An isoleucine on a strand of the target, with its backbone available for pairing, marks this site on a ryncolin-4-like protein from oysters (Ostreidae). A short helix and several loops lie nearby. The binder is a 63-residue miniprotein.

Target sequence: MDGSTDFQGKKWADYARGNDAIHVLTKAGNQKLRIDVTRFSGVSGNATYSTFIVNNATNKYKLTIGGYKGSAGFKDNMSYHNGMYFSTTDSGNDQYGSNCAEKFGNGWWFNQCHRSNLNGKDYRKPSSAFNALTWYKWSDKNLHGHLKSAQMMIKPK

Starting binder: MSFKEFKDWDVVIDFKPGTPTLYISEEASEERVEEIRKLLREGKVKGLKLRRVKGKKVEELEI

Backbone model:
């Protein structure tokens, strides 16, 4: 890195403790998810999902997600990842076959490869890098979906 | 940490630097906090910080 102390998880072990927590909190199927994002221009968007379940480690933290509702003009970029296993640089479980996680440098529920990457690199300034914190085709012009910030939250249905 | 929409939502998942942290909303009931702690203990979740938001500060919680 450029001298930054930012943490970006890469390997399975970096994500296991957090994913175990998400699993235990969502396994009963009684939680919904909210994602809030902000562009560098200050424009915000949000999505909610009435179904949000992350499976256990044995089942590779498989994502079940659905029931999208979004703010005006926002996009559903999580349904592309529904049913995907979690992949990391050292444990590829995607539908691409060449390990998207290695290509992008972080853990996520990669498909071929993604429409969202909320574990993507935080460049802290506008960037056109494809490995950035991303919500596909929803960003300031020429930033390839790169976001200023993202937050994921849950609550009981 | 600044959460405009956090007041209506119980748990924010933050895996940025260091040990993973779960933040519980100040708005969450004590019963909900205890349910979260119970679920984490029953799942034998380790190496996770649990915090409750208190205005602009956070309170560390035992799992």
């Amino acid at each position: 890195m450029d001298g930054s102390t930012d943490f970006q998880g890469k390997k399975w072990a970096d994500y296991a403790r957090g994913n175990d927590a998400i699993h235990v909190l969502t396994k009963a199927g009684n939680q919904k998810l909210r994602i809030d994002v902000t562009r560098f221009s200050g424009v915000s968007g949000n999505a909610t999902y009435s179904t949000f379940i992350v499976n256990n480690a044995t089942n590779k933290y498989k994502l079940t997600i659905g029931g999208y509702k979004g703010s005006a003009g926002f996009k559903d970029n999580m349904s592309y990842h529904n049913g995907m296993y979690f992949s990391t640089t050292d444990s590829g479980n995607d539908q691409y076959g060449s390990n998207c996680a290695e290509k992008f440098g972080n853990g996520w529920w990669f498909n071929q490869c993604h429409r969202s990457n909320l574990n993507g690199k935080d460049y802290r300034k506008p960037s056109s890098a494809f490995n950035a914190l991303t919500w596909y085709k929803w960003s300031d012009k020429n930033l390839h979906g790169h976001l200023k910030s993202a937050q994921m939250m849950i609550k009981p249905k | 940490m600044s959460f405009k929409e956090f007041k209506d939502w119980d748990v924010v998942i933050d895996f940025k630097p260091g040990t993973p942290t779960l933040y519980i909303s100040e708005e969450a009931s004590e019963e909900r906090v205890e349910e979260i702690r119970k679920l984490l203990r029953e799942g034998k979740v380790k190496g996770l910080k649990l915090r409750r938001v208190k205005g602009k500060k956070v309170e560390e919680l035992e799992i």

The binder's first strand pairs with target Met152 and Ile154, while its helix and loops rest against target Ala21, Val24 and Leu25. All structures and binding effects here are model predictions, and experiments might show something different. Each trial edits the binder's parent sequence, meaning the best design so far.

What happens with valine 11 to alanine, leucine 39 to lysine and valine 45 to alanine? Val11 packs on target Ile154, Leu39 on target Leu25, and Val45 on target Asp20, Ala21 and Val24.

Result: The trio is predicted to be harmful. Ala11 keeps its backbone hydrogen bond but stops packing, Lys39 only grazes the target, and Ala45 keeps the same neighbours. Thinner nonpolar contact may be the cost.

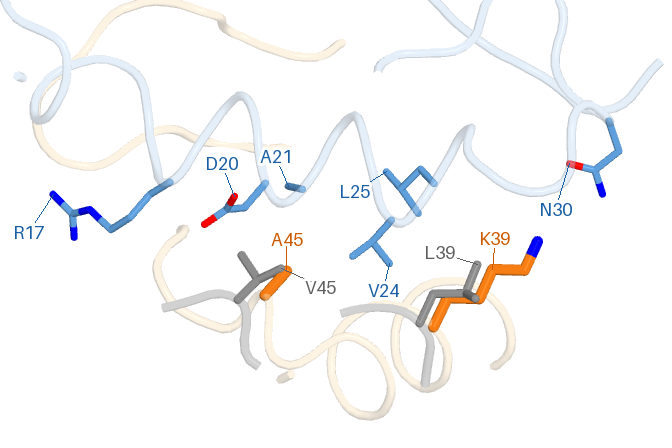
Valine 45 to alanine and leucine 39 to lysine near target Ala21, Val24 and Leu25, with old side chains gray, new ones orange and target residues blue. Only one of the repeated predictions is pictured each time, with dashes for its possible hydrogen bonds; only those that persist from model to model count as bonds in the text.

How do phenylalanine 6 to leucine, tryptophan 9 to tyrosine and valine 12 to proline fare? Phe6 brushes target Met153, Trp9 spreads across target Lys32 to Arg34, Thr48 and Met153 to Lys155, and Val12 rests on target Gln151 and Met153.

Result: They are predicted to be harmful. The binder shifts, Tyr9 misses target Leu33 and Thr48, and Pro12 makes little contact. Either the smaller ring or proline's poor fit in a strand could be responsible.

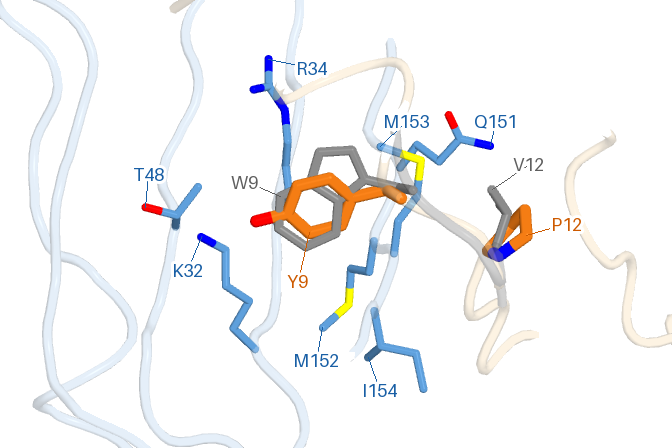
Tryptophan 9 to tyrosine and valine 12 to proline, with target Lys32, Arg34 and Met153.

What about valine 12 to proline, proline 20 to alanine and leucine 39 to phenylalanine? The original residues touch, respectively, target Gln151 and Met153, Arg17 and Gly18, and Leu25.

Result: The prediction is very harmful. Phe39 still reaches target Leu25, but Pro12 and Ala20 lose most of their packing. Proline lacks a backbone NH and may distort the strand, though its share is not isolated.

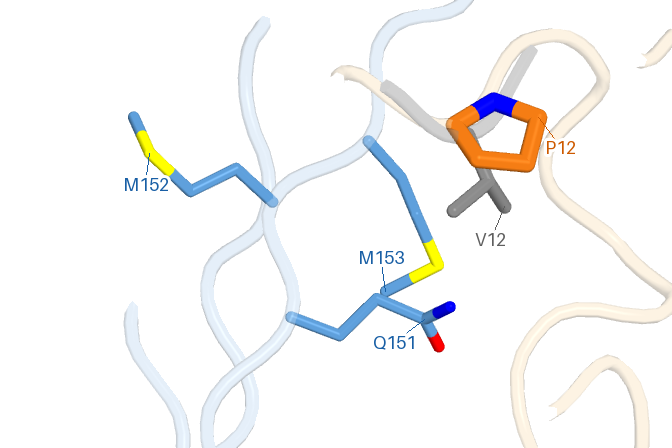
Valine 12 to proline beside target Gln151, Met152 and Met153.

What follows from proline 17 to serine, proline 20 to aspartate and isoleucine 36 to tryptophan? Pro17 skims target Phe7, Pro20 sits on target Arg17 and Gly18, and Ile36 meets target Leu25.

Result: This set is predicted to be very harmful. Asp20 hardly engages, and although Trp36 reaches target Leu25, binder Leu39 and Leu40 lose their packing. The bulky ring may displace them, and removing prolines may slacken the loop.

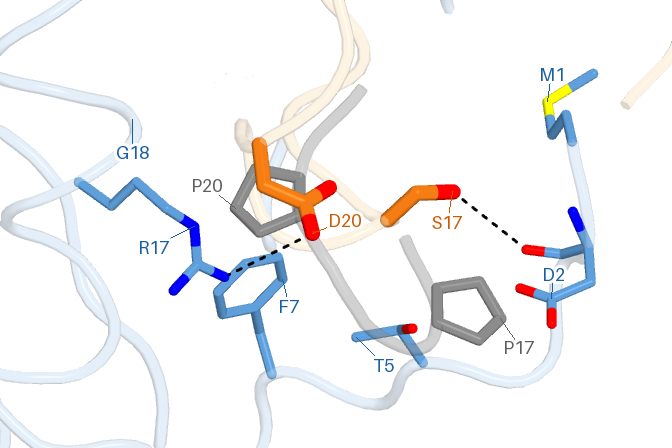
Proline 17 to serine and proline 20 to aspartate near target Phe7, Arg17 and Gly18.

What does valine 12 to serine do alone? Val12 lies against target Gln151 and Met153.

Result: It is predicted to be harmless, with no real gain. Ser12 gives up target Met153 but hydrogen bonds to Gln151, plausibly an even trade.

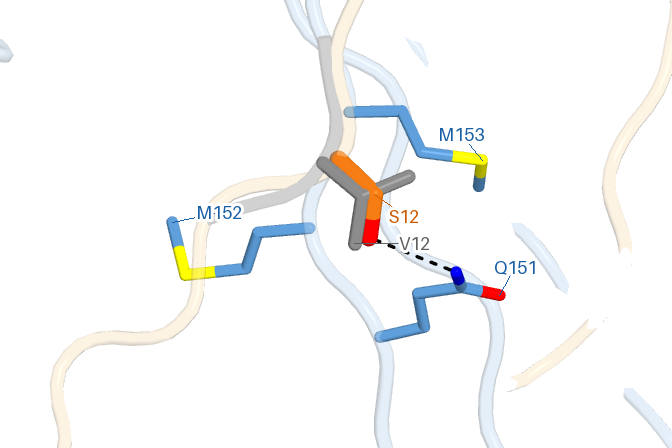
Valine 12 to serine beside target Gln151 and Met153.

How about aspartate 10 to methionine, valine 12 to threonine and glycine 18 to arginine? Asp10 pairs with the backbone of target Ile154 and packs on Lys155, Val12 touches target Gln151 and Met153, and Gly18 brushes target Phe7.

Result: Together they are predicted to be harmless. Thr12 retains target Met153, while Arg18 packs on target Phe7 and makes a backbone hydrogen bond to Arg17. These gains may offset the strand hydrogen bonds lost at binder positions 10 and 13.

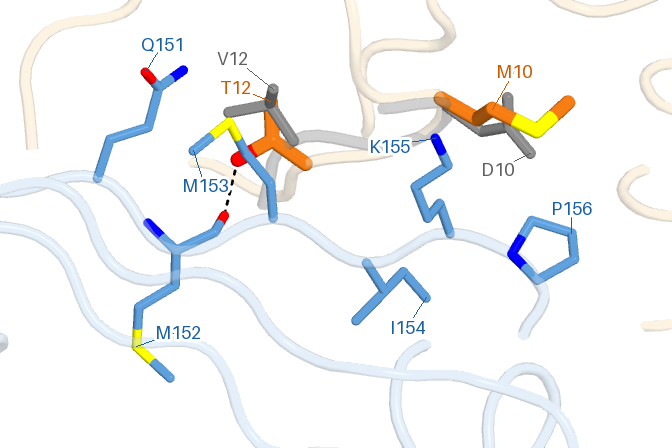
Valine 12 to threonine and aspartate 10 to methionine along target Gln151 to Pro156.

Does lysine 46 to phenylalanine matter? Lys46 only grazes target Arg17.

Result: The swap is predicted to be harmless. Phe46 stays equally peripheral, so its ring probably has little to pack against.

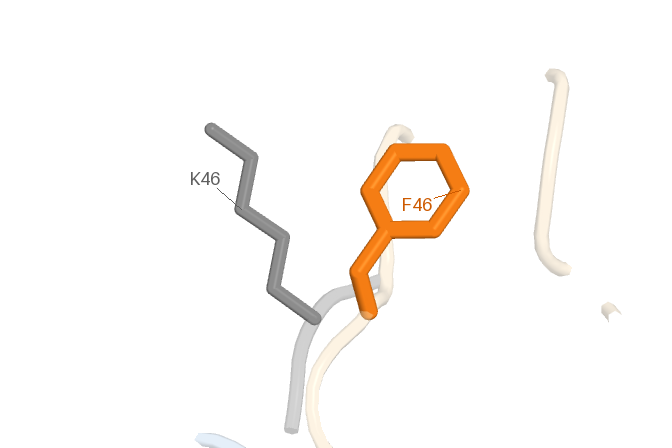
Lysine 46 to phenylalanine, with no target residue near enough to draw.

What comes of glycine 18 to proline? This loop glycine makes only glancing contact with target Phe7.

Result: The edit is predicted to be helpful and joins the parent sequence. Pro18 makes a backbone hydrogen bond to target Arg17, and binder Pro17 settles on target Gly9 and Asp14. Arginine made that bond too without a net gain, so proline's stiffening of the loop may be what counts.

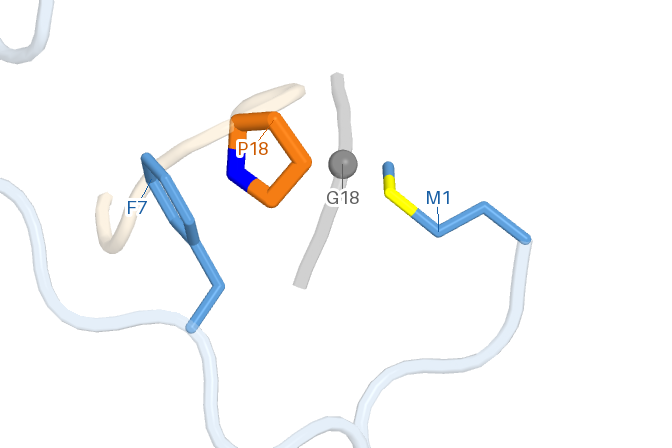
Glycine 18 to proline near target Met1 and Phe7.

How does aspartate 10 to phenylalanine fare? Asp10 bonds to the backbone of target Ile154 and lies against Lys155.

Result: Here the prediction is harmful. Phe10 packs on target Met153 to Lys155 but loses the backbone bond, and binder Glu5 and Lys7 let go of target Gln151 and Arg34. Methionine also lost that bond in a tolerated combination, so the rigid ring may cause additional disturbance.

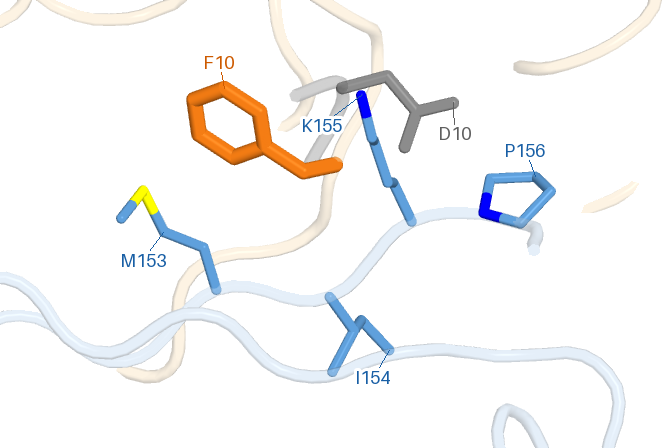
Aspartate 10 to phenylalanine beside target Met153, Ile154 and Lys155.

What about lysine 4 to glutamate, proline 18 to tyrosine and lysine 49 to glutamate? Lys4 skims target Gln151, Pro18 bonds to target Arg17, and Lys49 has no lasting contact.

Result: The combination is predicted to be harmful. Neither glutamate engages, and Tyr18 loses the hydrogen bond. A looser loop is plausible, but the charge reversals could also contribute.

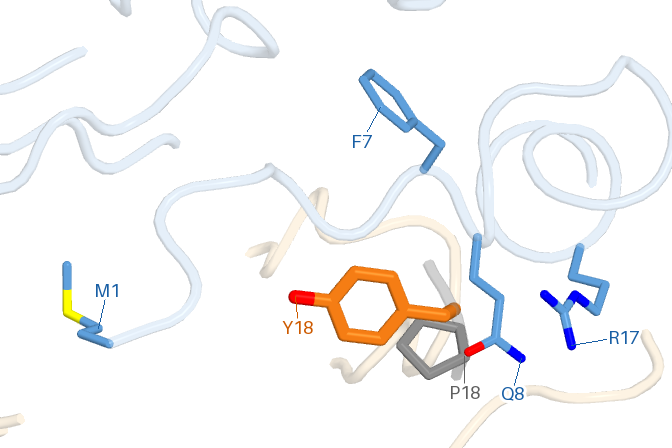
Proline 18 to tyrosine near target Phe7, Gln8 and Arg17.

What happens with phenylalanine 15 to aspartate, leucine 40 to isoleucine and arginine 51 to serine? Phe15 packs on target Gly18, Ile22 and Met152, Leu40 rests on target Ala21, and Arg51 has no steady partner.

Result: These edits are predicted to be harmless. Asp15 and Ile40 touch the target only lightly, and Ser51 stays clear. The contacts do not explain why the lost packing costs so little.

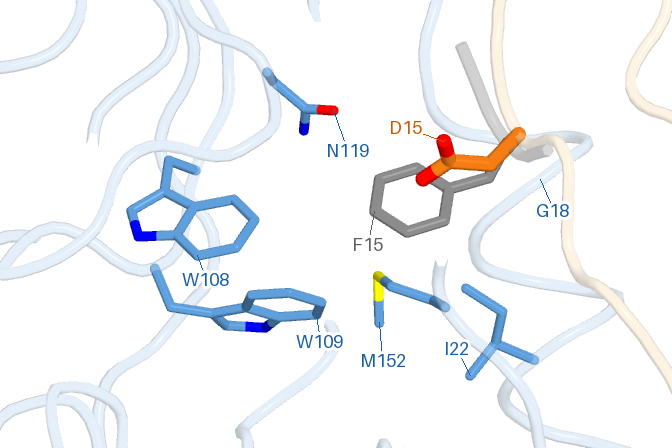
Phenylalanine 15 to aspartate among target Ile22, Trp109, Asn119 and Met152.

What is the effect of proline 18 to tyrosine, valine 45 to tryptophan and lysine 46 to tyrosine? Pro18 bonds to target Arg17, Lys46 grazes it, and Val45 sits on target Asp20, Ala21 and Val24.

Result: The effect is predicted to be very harmful. Tyr18 trades the bond for packing on target Phe7, Tyr46 remains peripheral, and Trp45 loses steady contact. Tryptophan may be too large for the valine's place.

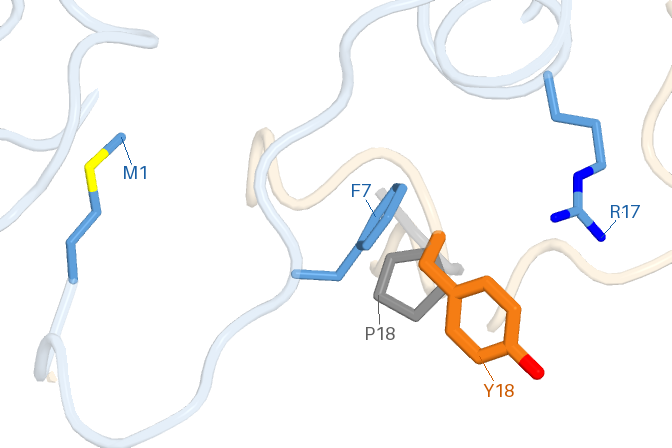
Proline 18 to tyrosine near target Met1, Phe7 and Arg17.

How do tryptophan 9 to proline, lysine 16 to arginine and glycine 47 to proline turn out? Trp9 covers the target patch around Arg34 and Met153, Lys16 packs on target Asn119, and Gly47 brushes target Arg17.

Result: They are predicted to be very harmful. Pro47 gains packing and a backbone bond at target Arg17, but Arg16 leaves target Asn119 and Pro9 scarcely touches anything. Losing the broad tryptophan surface is the likeliest cause.

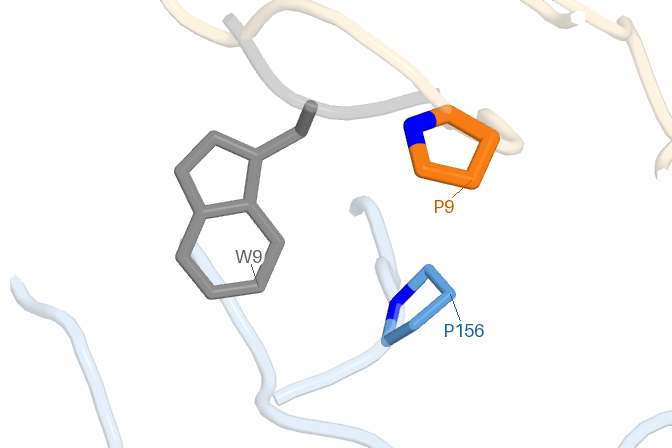
Tryptophan 9 to proline near target Pro156, with the old binder laid onto the new pose.

What about glutamate 5 to asparagine, aspartate 10 to tyrosine and lysine 16 to histidine? Glu5 makes a backbone bond to target Gln151, Asp10 pairs with target Ile154, and Lys16 touches target Asn119.

Result: A harmful effect is predicted. Asn5 moves to target Arg34 and His16 to target Gln8, while Tyr10 packs on target Ile154 without the backbone bond. As with phenylalanine, a ring at position 10 may unsettle the strand.

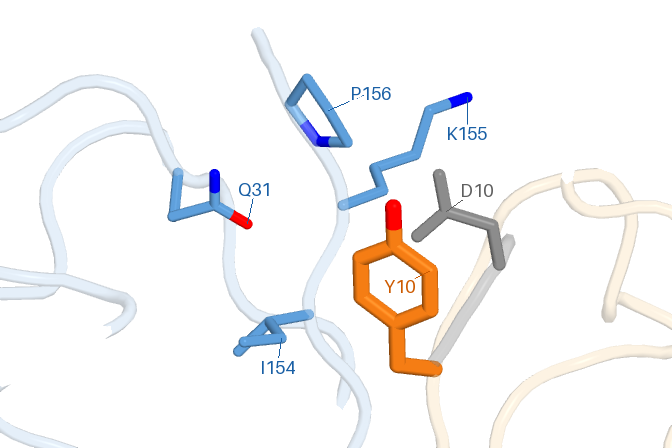
Aspartate 10 to tyrosine near target Ile154, Lys155 and Pro156.

What follows from aspartate 14 to asparagine, phenylalanine 15 to glutamine and leucine 48 to isoleucine? Asp14 has no steady partner, Phe15 packs on target Gly18, Ile22 and Met152, and Leu48 touches target Ala21.

Result: The set is predicted to be helpful, and all three edits enter the parent sequence. Gln15 hydrogen bonds to target Asn19 and Asn119 while packing on Ile22, Phe86 and Trp109. Ile48 adds target Arg17, and Asn14 remains free. Glutamine's reach and amide tip seem suited to this partly polar pocket, though no trial separates the edits.

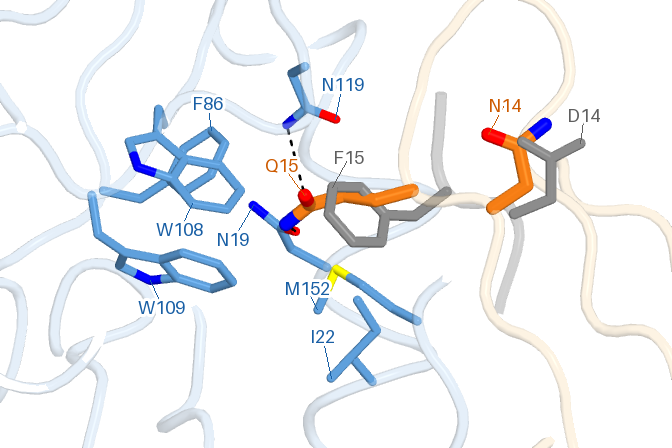
Phenylalanine 15 to glutamine and aspartate 14 to asparagine, with target Asn19, Trp109 and Asn119.

How do serine 2 to asparagine, leucine 39 to lysine and lysine 44 to glycine fare? Only Leu39 has steady contacts, with target Val24 and Leu25.

Result: All told, they are predicted to be harmless. Asn2 gains a backbone bond to target Gln151, Lys39 keeps target Leu25, and Gly44 stays clear. These small shifts may cancel out.

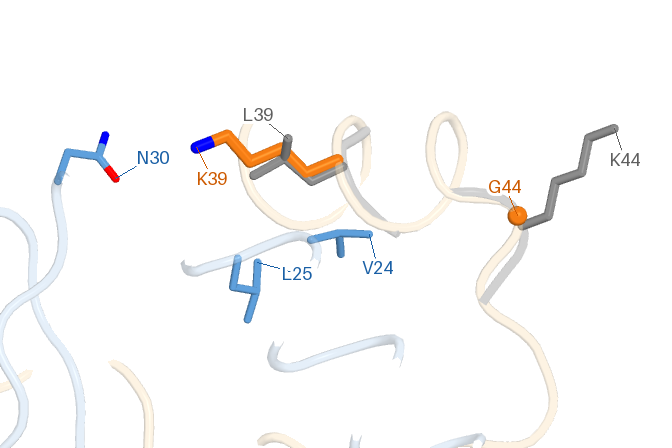
Leucine 39 to lysine and lysine 44 to glycine, with target Val24, Leu25 and Asn30.

And leucine 39 to lysine by itself? Leu39 rests on target Val24 and Leu25.

Result: This too is predicted to be harmless. Lys39 loses target Val24 but still packs on Leu25, probably through its hydrocarbon stem. That casts suspicion on the alanines in the first trial, although the parent sequence has since changed.

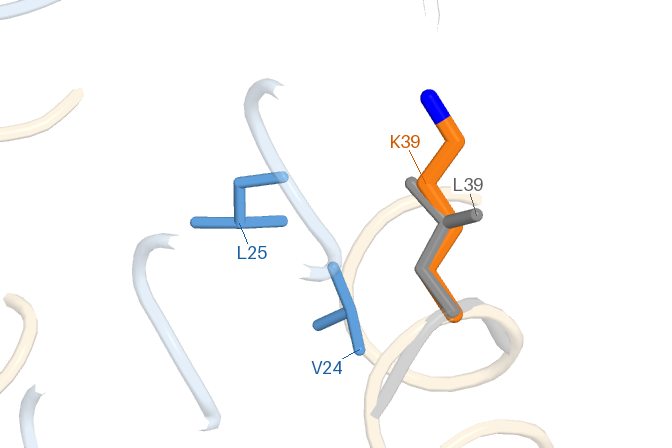
Leucine 39 to lysine beside target Val24 and Leu25.

What comes of aspartate 8 to glutamate, glutamine 15 to serine and lysine 16 to arginine? Asp8 grazes target Lys155, Gln15 bonds to target Asn19 and Asn119, and Lys16 packs on the latter.

Result: The edits are predicted to be harmful. Glu8 gains a salt bridge to target Lys155 and Arg16 bonds to the backbone of target Gly120, but Ser15 loses the asparagine bonds. Serine is probably too short to reach them.

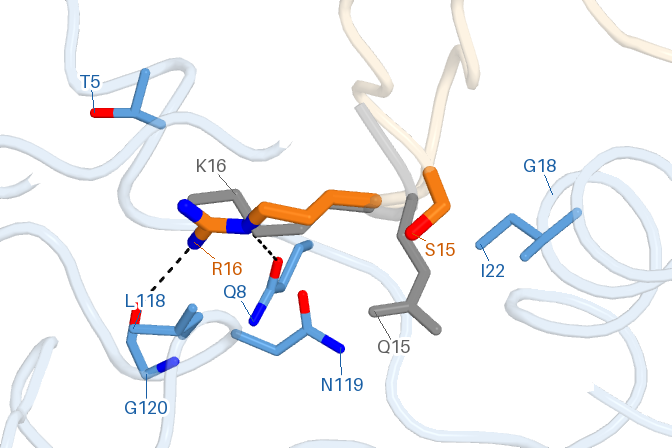
Glutamine 15 to serine and lysine 16 to arginine near target Ile22, Asn119 and Gly120.

The best design overall carries glycine 18 to proline, aspartate 14 to asparagine, phenylalanine 15 to glutamine and leucine 48 to isoleucine. It is predicted to be far better than the start, with a confidently modelled interface.

Final binder: MSFKEFKDWDVVINQKPPTPTLYISEEASEERVEEIRKLLREGKVKGIKLRRVKGKKVEELEI

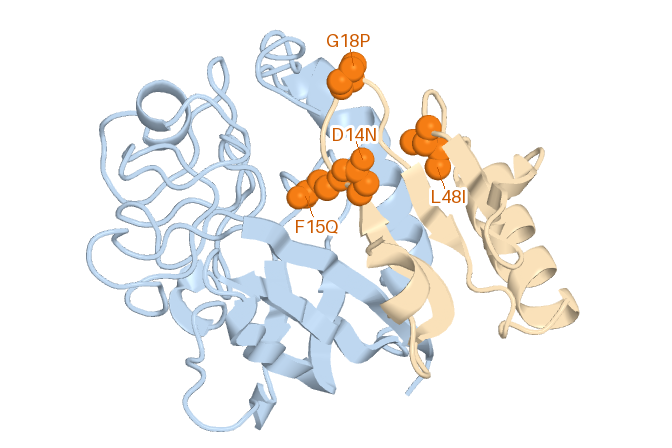
The whole final complex, with the target pale blue, the binder pale orange and side chains that differ from the start as orange spheres.

For this target, the predictions favor a binder strand paired with target Met152 and Ile154, carrying a broad tryptophan at position 9, aspartate at 10 and nonpolar side chains at 11 and 13. In the following loop they favor proline at 18 and, with less direct evidence, glutamine at 15 to reach target Asn19 and Asn119. Modest aliphatic residues at binder positions 36, 45 and 48 suit the target helix around Ala21 and Leu25. Binder position 12 tolerates small polar residues, 39 accepts lysine, and 46 accepts phenylalanine.

The predictions argue against an aromatic ring at binder position 10. On evidence from combined edits only, they also discourage proline at 9 or 12, replacing Pro18 or Pro20, shortening Gln15, and tryptophan at 36 or 45.